The starting design was a nanobody modelled against succinate dehydrogenase from Nereida, possibly just one domain of it.

Target sequence: MIRAALCLSAVLALGACDKAEQAVDKAARTTAKAAVDEVLVTQFPFIPKNQITPYSDCVIDSASSGEILSLTRDAIGQISQSTLNTVQTILTRPEAIKCIAEAGLTTQG

Starting nanobody: QVQLQESGGGLVQAGGSLRLSCAASGSTFSSDTTGWYRQAPGKEREFVAAIFLEYIINYADSVKGRFTISRDNAKNTVYLQMNSLKPEDTAVYYCAVNNPFGEDEDYWGQGTQVTVSS

Here is the predicted structure of the unmutated complex.
């Protein structure tokens, strides 16, 4: 009973920790994306709604772990200038610019 | 306080080109969206173009393919290159800078007249 309980607990703890980390990361990225969506709609209100998701996907895909955490906290708390600054910082990265270009989001005159 | 000064307007024949400038002075925000708007006599002001950062750009459908917006952050200046001008483009053109997350109100220029003759 003790050996079975320890093995089961150790196996379940490892599997549960791995799944919990994956679930937390996915939930954090989804929550962070909500903050990005709000920033984009607010800062760039004439952007078509169908373009918001591709922009925010590129931002999330180009963000560091620390930036995801910051955006998640902002989504739960309050969207502000610091949230915009974080989104802007990510959007200046070559990875984000390439992501947006590949999505066909850049308007050409 | 940010002050915006438009320049580059004038009289041009249809098919011609003009380049408008919107120069910002005072404190500026690199995270701001800068837009061009126009108002013809007897009409409501309408959106023309906007730029966020150097590459996130939108145009009104009526100007797509003819107008190009760009930004020079070193000069704190946004440009509107207007090509293939039509009489319907005749208006006062305004630049505006907004930051809805900042404490300051939106900033508007005084406007510059563009007149396109046939």

Residues are numbered sequentially along each chain, not by an antibody scheme. All structures and binding effects here were computed; none were measured.

The nanobody sat against the target's helices and adjoining loops. CDR1 hydrogen-bonded to target Gln43, Gln81 and Gln88. CDR2 stretched from target Phe44 and Phe46 across Leu91 to the chain's tail, while CDR3 lay near target Thr42 and the segment from Ile79 to Leu84. This design served as the first lead.

## Variant 1: position 98

Asn98 to Gln, placed in the current lead, left predicted binding about where it was. This CDR3 asparagine only grazed target Gln43, and the longer glutamine grazed Gln43 and Pro45. Neither amide made a firm contact, and the edit was not kept.

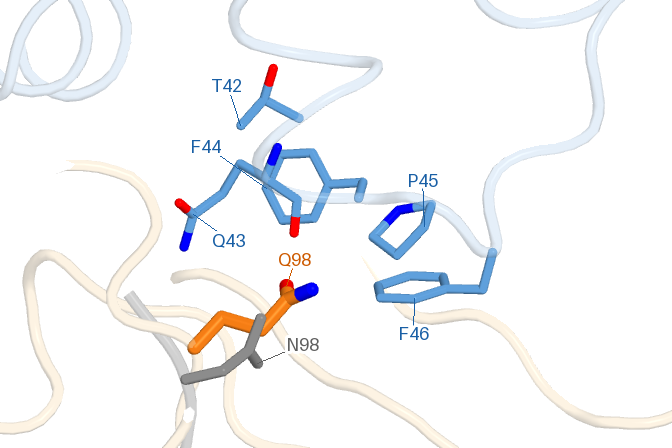
Asn98 to Gln near target Gln43 and Pro45, with the old side chain gray, the new one orange and target residues blue. In every panel, a dashed line is a polar contact in that particular model; some don't hold up in repeat predictions, and the text doesn't count them.

## Variant 2: position 55

Tyr55 to Phe in the binder's CDR2 strongly disfavored predicted binding. The tyrosine had hydrogen-bonded to the backbone of target Leu91 and rested against Ile97 and Ile100. The variant could not be placed reliably on the target. Phenylalanine lacks only the hydroxyl, which suggests that this hydrogen bond was an important anchor.

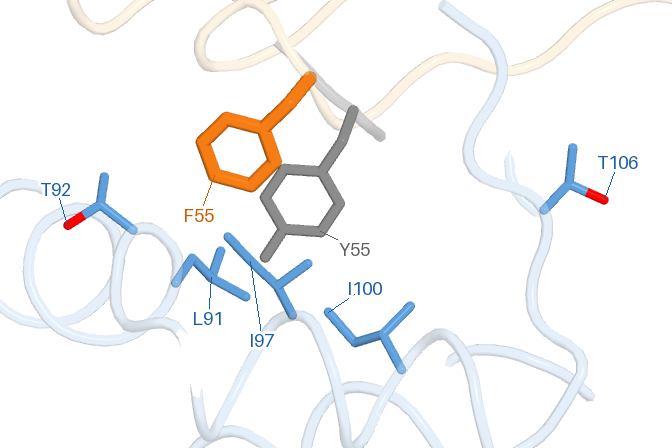
Binder Tyr55 to Phe, with target Leu91, Ile97 and Ile100.

## Variant 3: position 59

For Tyr59 to His, the computed call was flat. The CDR2 tyrosine had lain against target Gln108 and Gly109, whereas histidine just brushed Thr107 and Gln108. Packing on the target's tail apparently contributed little here, and the lead stayed unchanged.

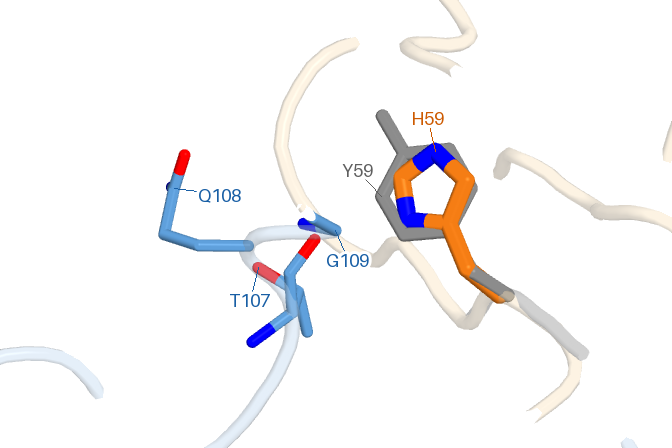
Tyr59 to His beside target Thr107, Gln108 and Gly109.

## Variant 4: position 101

Phe101 to Gly lowered predicted binding sharply. This CDR3 ring had nestled among target Val39, Thr42, Ile79, Ser80, Gln81 and Leu84. With glycine, no dependable pose emerged, probably because the edit emptied that site and loosened the loop.

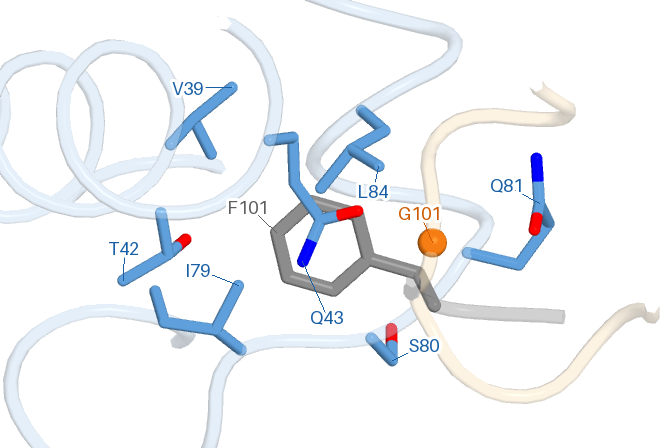
Phe101 to Gly among target Val39, Thr42, Ile79 and Leu84.

## Variant 5: position 52

With Phe52 to Ile, the current lead was predicted to remain by far the better binder. The CDR2 phenylalanine had pressed against target Gln43, Phe44 and Leu84, and the variant's placement was uncertain. Isoleucine is also hydrophobic, so the ring's size or flat shape seemed to matter.

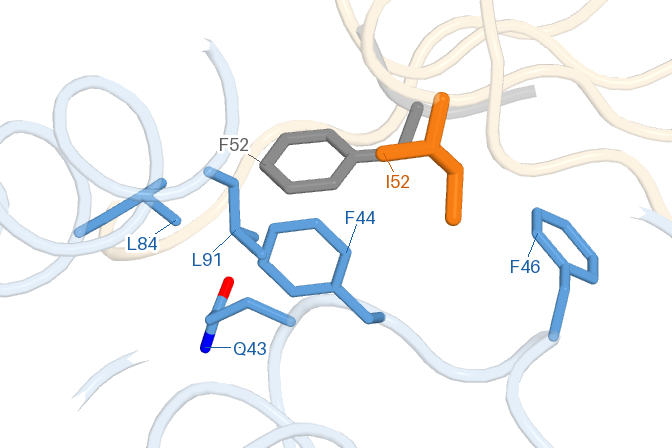
Phe52 to Ile facing target Gln43, Phe44 and Leu84.

## Variant 6: position 101

Putting Phe101 to Trp into the current lead scarcely shifted predicted binding. Tryptophan retained the contacts with target Thr42, Ile79, Ser80, Gln81 and Leu84, giving up Val39. The site evidently accommodated a larger aromatic without rewarding it, so phenylalanine stayed.

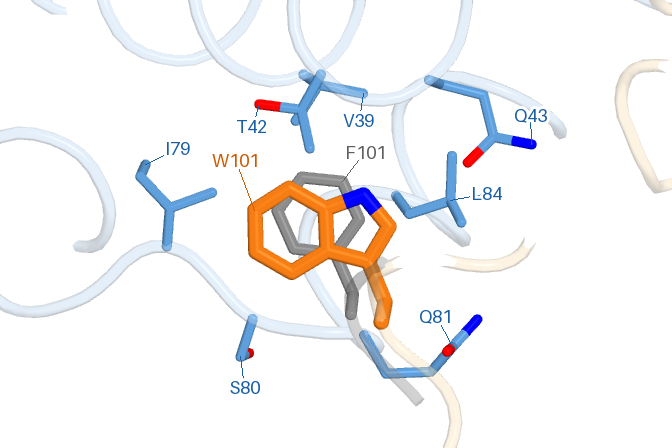
Phe101 to Trp near target Thr42, Ile79, Gln81 and Leu84.

## Variant 7: position 56

Ile56 to Val in CDR2 weighed heavily against modelled binding. Isoleucine had fitted against the target's Phe44, Tyr55 and Leu91, while the variant had no trustworthy pose. Valine is just one carbon smaller, suggesting that this hydrophobic patch required a close fit.

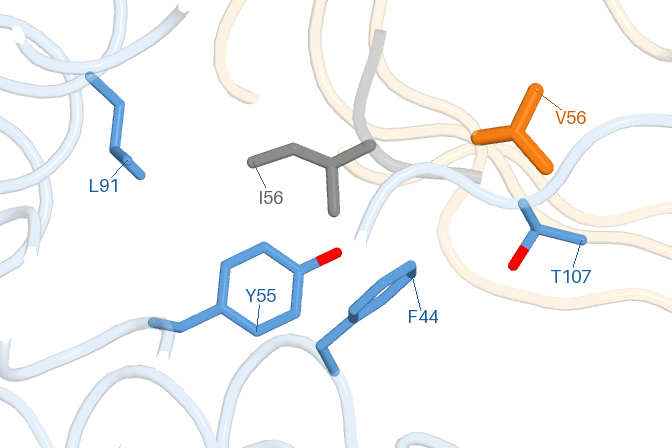
Ile56 to Val, overlaid on the earlier design's pose, with target Phe44, Tyr55 and Leu91.

## Variant 8: position 33

The prediction for Thr33 to Gln was that binding went far down. This CDR1 threonine had hydrogen-bonded to both the backbone and side chain of target Gln43 and touched Phe44. The variant did not settle convincingly. Glutamine can also form hydrogen bonds, but its polar group probably reached too far for this spacing.

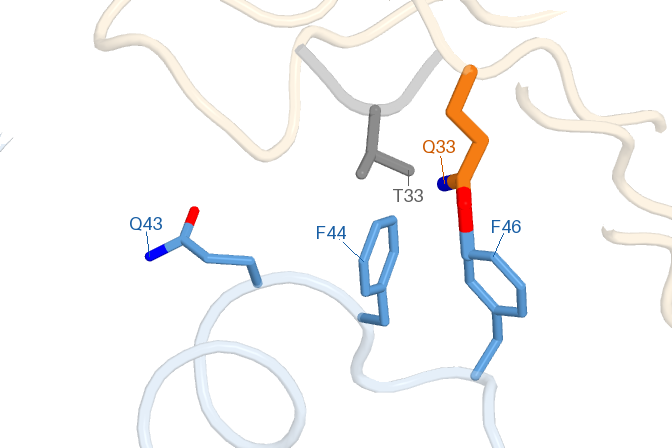
Thr33 to Gln beside target Gln43 and Phe44.

## Variant 9: position 56

Ile56 to Trp cut predicted binding steeply. No reliable arrangement replaced isoleucine's packing against target Phe44, Tyr55 and Leu91. The bulky indole may have crowded the patch; together with valine, it suggested a narrow tolerance for size.

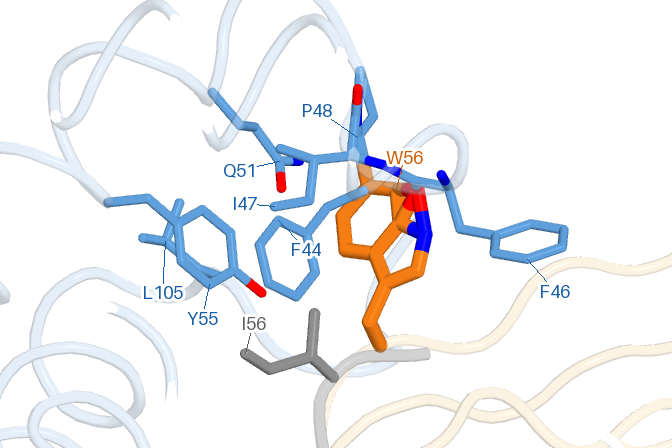
Ile56 to Trp near target Phe44, Phe46 and Tyr55.

## Variant 10: position 55

Binder Tyr55 to Leu was expected to fall far short of the current lead. Leucine could in principle suit target Ile97 and Ile100, but its side chain cannot hydrogen-bond to the Leu91 backbone, and the pose was unresolved. As with phenylalanine, hydrophobicity alone appeared insufficient.

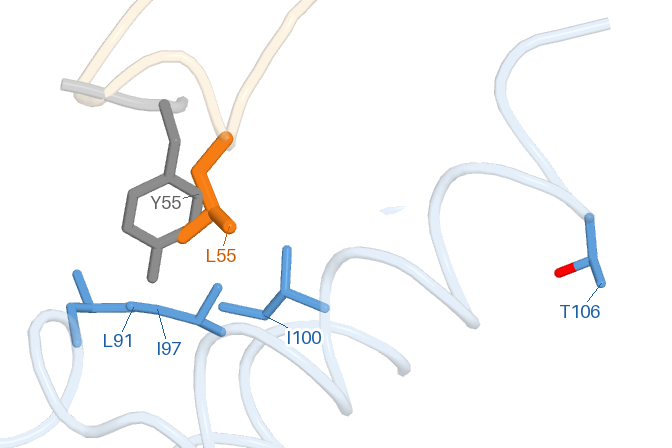
Binder Tyr55 to Leu, with target Leu91, Ile97 and Ile100.

## Variant 11: position 52

Introducing Phe52 to Asp shifted predicted binding very unfavorably. The ring that had met target Gln43, Phe44 and Leu84 was gone, and no credible pose remained. Burying a charge there would likely be costly, although the isoleucine result suggested that losing the ring was damaging enough.

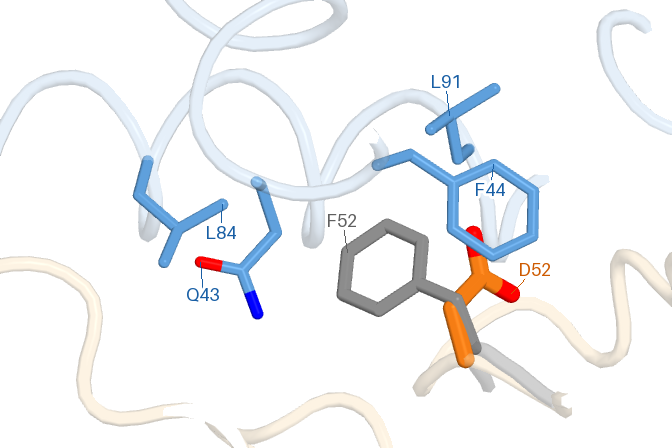
Phe52 to Asp, overlaid on the earlier design's pose, with target Gln43, Phe44 and Leu84.

## Variant 12: position 101

Phe101 to Val in CDR3 disfavored computed binding, though less severely than glycine had. Its placement was also uncertain. A short, branched side chain presumably could not span the surface that phenylalanine covered between target Val39 and Leu84.

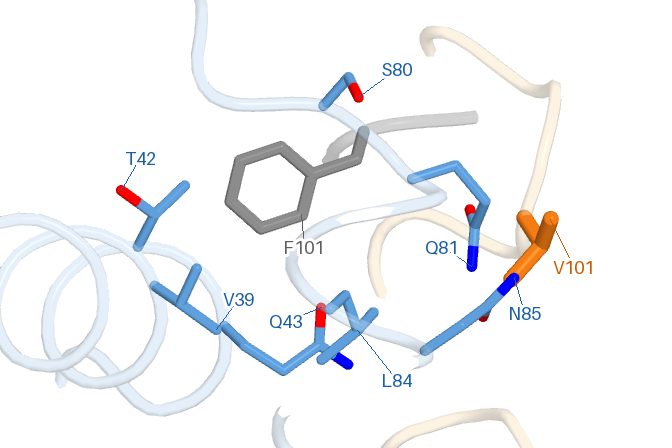
Phe101 to Val, overlaid on the earlier design's pose, with target Val39, Thr42 and Leu84.

## Variant 13: position 56

For Ile56 to Thr, the modelled verdict was a large drop in binding. The variant found no dependable position on the target. Threonine keeps isoleucine's branching but is smaller and polar, probably a poor match for target Phe44, Tyr55 and Leu91.

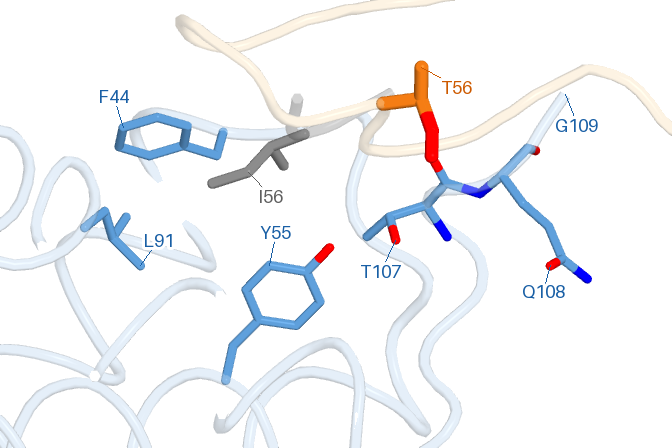
Ile56 to Thr facing target Phe44, Tyr55 and Leu91.

## Variant 14: position 101

Phe101 to Ile lowered predicted binding. Isoleucine held target Ile79 and Ser80 and picked up Gln43, but lost Val39, Thr42, Gln81 and Leu84. Binder Thr33 also lost its packing on target Phe44, as did binder Pro100 on target Thr42. The ring may therefore have helped seat other residues too.

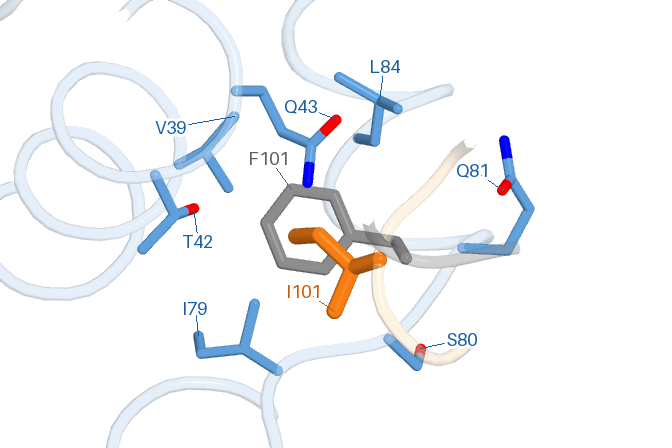
Phe101 to Ile near target Gln43, Ile79 and Ser80.

## Variant 15: position 50

With Ala50 to Ser, the variant was predicted roughly to match the current lead. The CDR2 alanine had only skimmed target Phe44, and serine made no consistent contact. The added hydroxyl apparently found no partner, and alanine stayed.

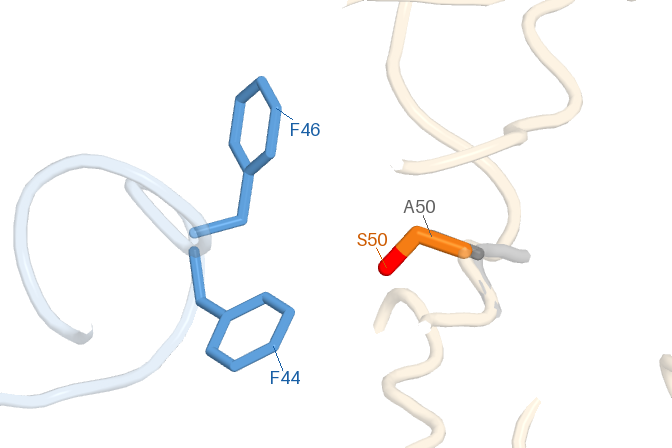
Ala50 to Ser near target Phe44 and Phe46.

## Variant 16: position 101

Phe101 to His, placed in the current lead, shifted predicted binding unfavorably. The resulting pose was too uncertain to interpret. Histidine is aromatic but smaller and more polar than phenylalanine or tryptophan, so the site around target Ile79 and Leu84 seemed to prefer a large hydrophobic ring.

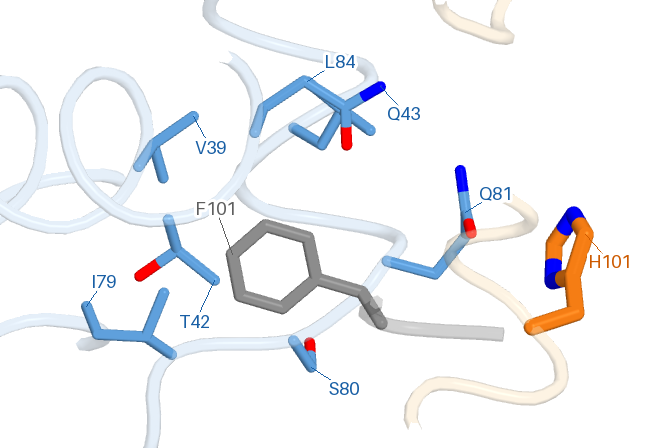
Phe101 to His, overlaid on the earlier design's pose, with target Thr42, Ile79 and Leu84.

## Variant 17: position 100

Pro100 to His in CDR3 strongly favored predicted binding, and this variant became the current lead. Proline had rested on target Thr42 and Gln43. Histidine hydrogen-bonded to the Gln43 backbone and packed against Gln43, Phe44 and Leu84. The gain plausibly came from a ring that could both cover hydrophobic surface and donate a hydrogen bond, which proline cannot do.

Other contacts moved as well. Binder Ile56 traded target Phe44 for Phe46 and Ile47, and binder Asn58 reached target Pro48. Binder Thr33 lost its packing on target Phe44 and its bond to the Gln43 side chain.

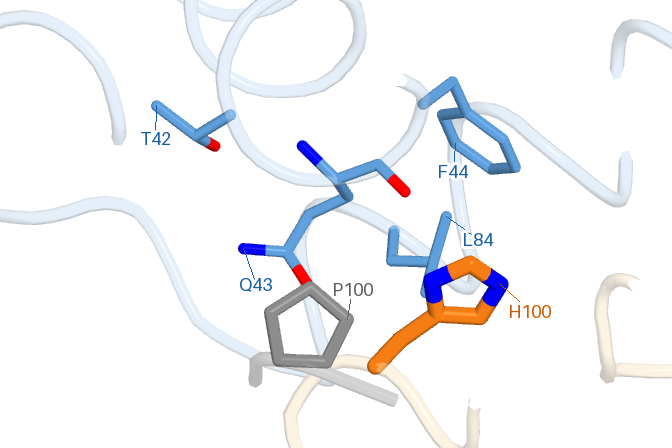
Pro100 to His among target Thr42, Gln43, Phe44 and Leu84.

## Variant 18: position 58

For Asn58 to Phe, predicted binding was flat against the His100 lead. The CDR2 asparagine had hydrogen-bonded to the backbone of target Phe46 and packed on Phe46 and Pro48. Phenylalanine gave up that bond and lay against target Phe46, Ile47 and Tyr55.

Binder Ile56 lost target Phe46, Ile47 and Leu91, while binder Thr33, Phe52 and His100 gained contacts with target Phe44, Leu91 and Gln43, respectively. Gains and losses seemingly cancelled, and the edit was not kept.

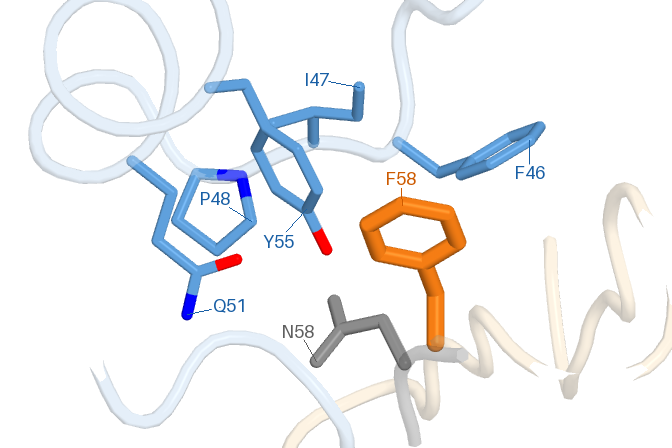
Asn58 to Phe beside target Phe46, Ile47 and Tyr55.

## Variant 19: position 57

Ile57 to Asn raised predicted binding and was carried forward. In the His100 lead, this CDR2 isoleucine had made only glancing contact with target Phe46. Asparagine packed against target Thr106 and hydrogen-bonded to the Thr107 backbone, although binder Ile56 lost target Ile47. A small amide probably suited this polar loop better than a hydrocarbon did.

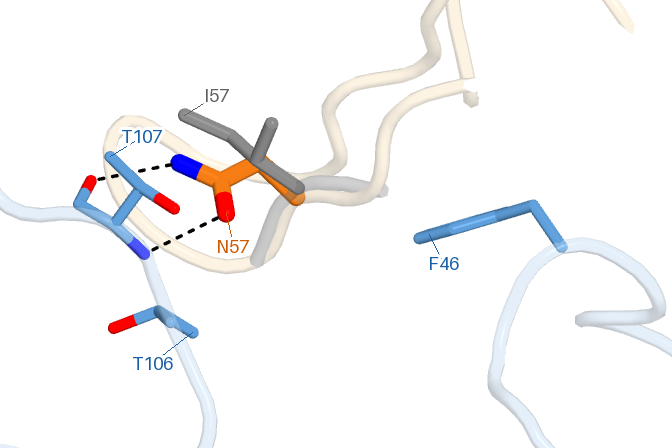
Ile57 to Asn, with target Phe46, Thr106 and Thr107.

## The final design and what the target wants

The best design combined Pro100 to His with Ile57 to Asn. It was predicted to bind far better than the start, with a confidently modelled interface.

Final nanobody: QVQLQESGGGLVQAGGSLRLSCAASGSTFSSDTTGWYRQAPGKEREFVAAIFLEYINNYADSVKGRFTISRDNAKNTVYLQMNSLKPEDTAVYYCAVNNHFGEDEDYWGQGTQVTVSS

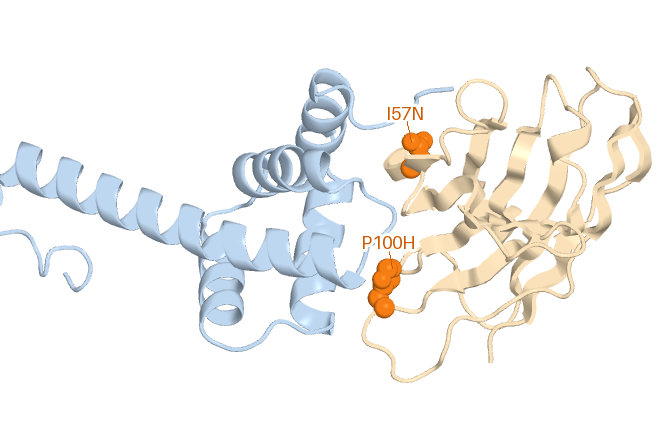
The final complex, with the target pale blue, the binder pale orange and the side chains that differ from the start as orange spheres.

The predictions favored a hydrophobic core on the binder: phenylalanine at 52 against target Phe44, isoleucine at 56 against target Phe46, Tyr55 and Leu91, and phenylalanine or tryptophan at 101 beside target Ile79 and Leu84. Around it, they favored side chains that hydrogen-bond to the target's backbone: binder Tyr55 to Leu91, His100 to Gln43 and Asn57 to Thr107.

The edits tried at binder positions 50, 58, 59 and 98 made little predicted difference. The computed results argued against removing the hydroxyl of binder Tyr55, lengthening Thr33, resizing Ile56, or putting smaller or more polar side chains in place of Phe52 and Phe101.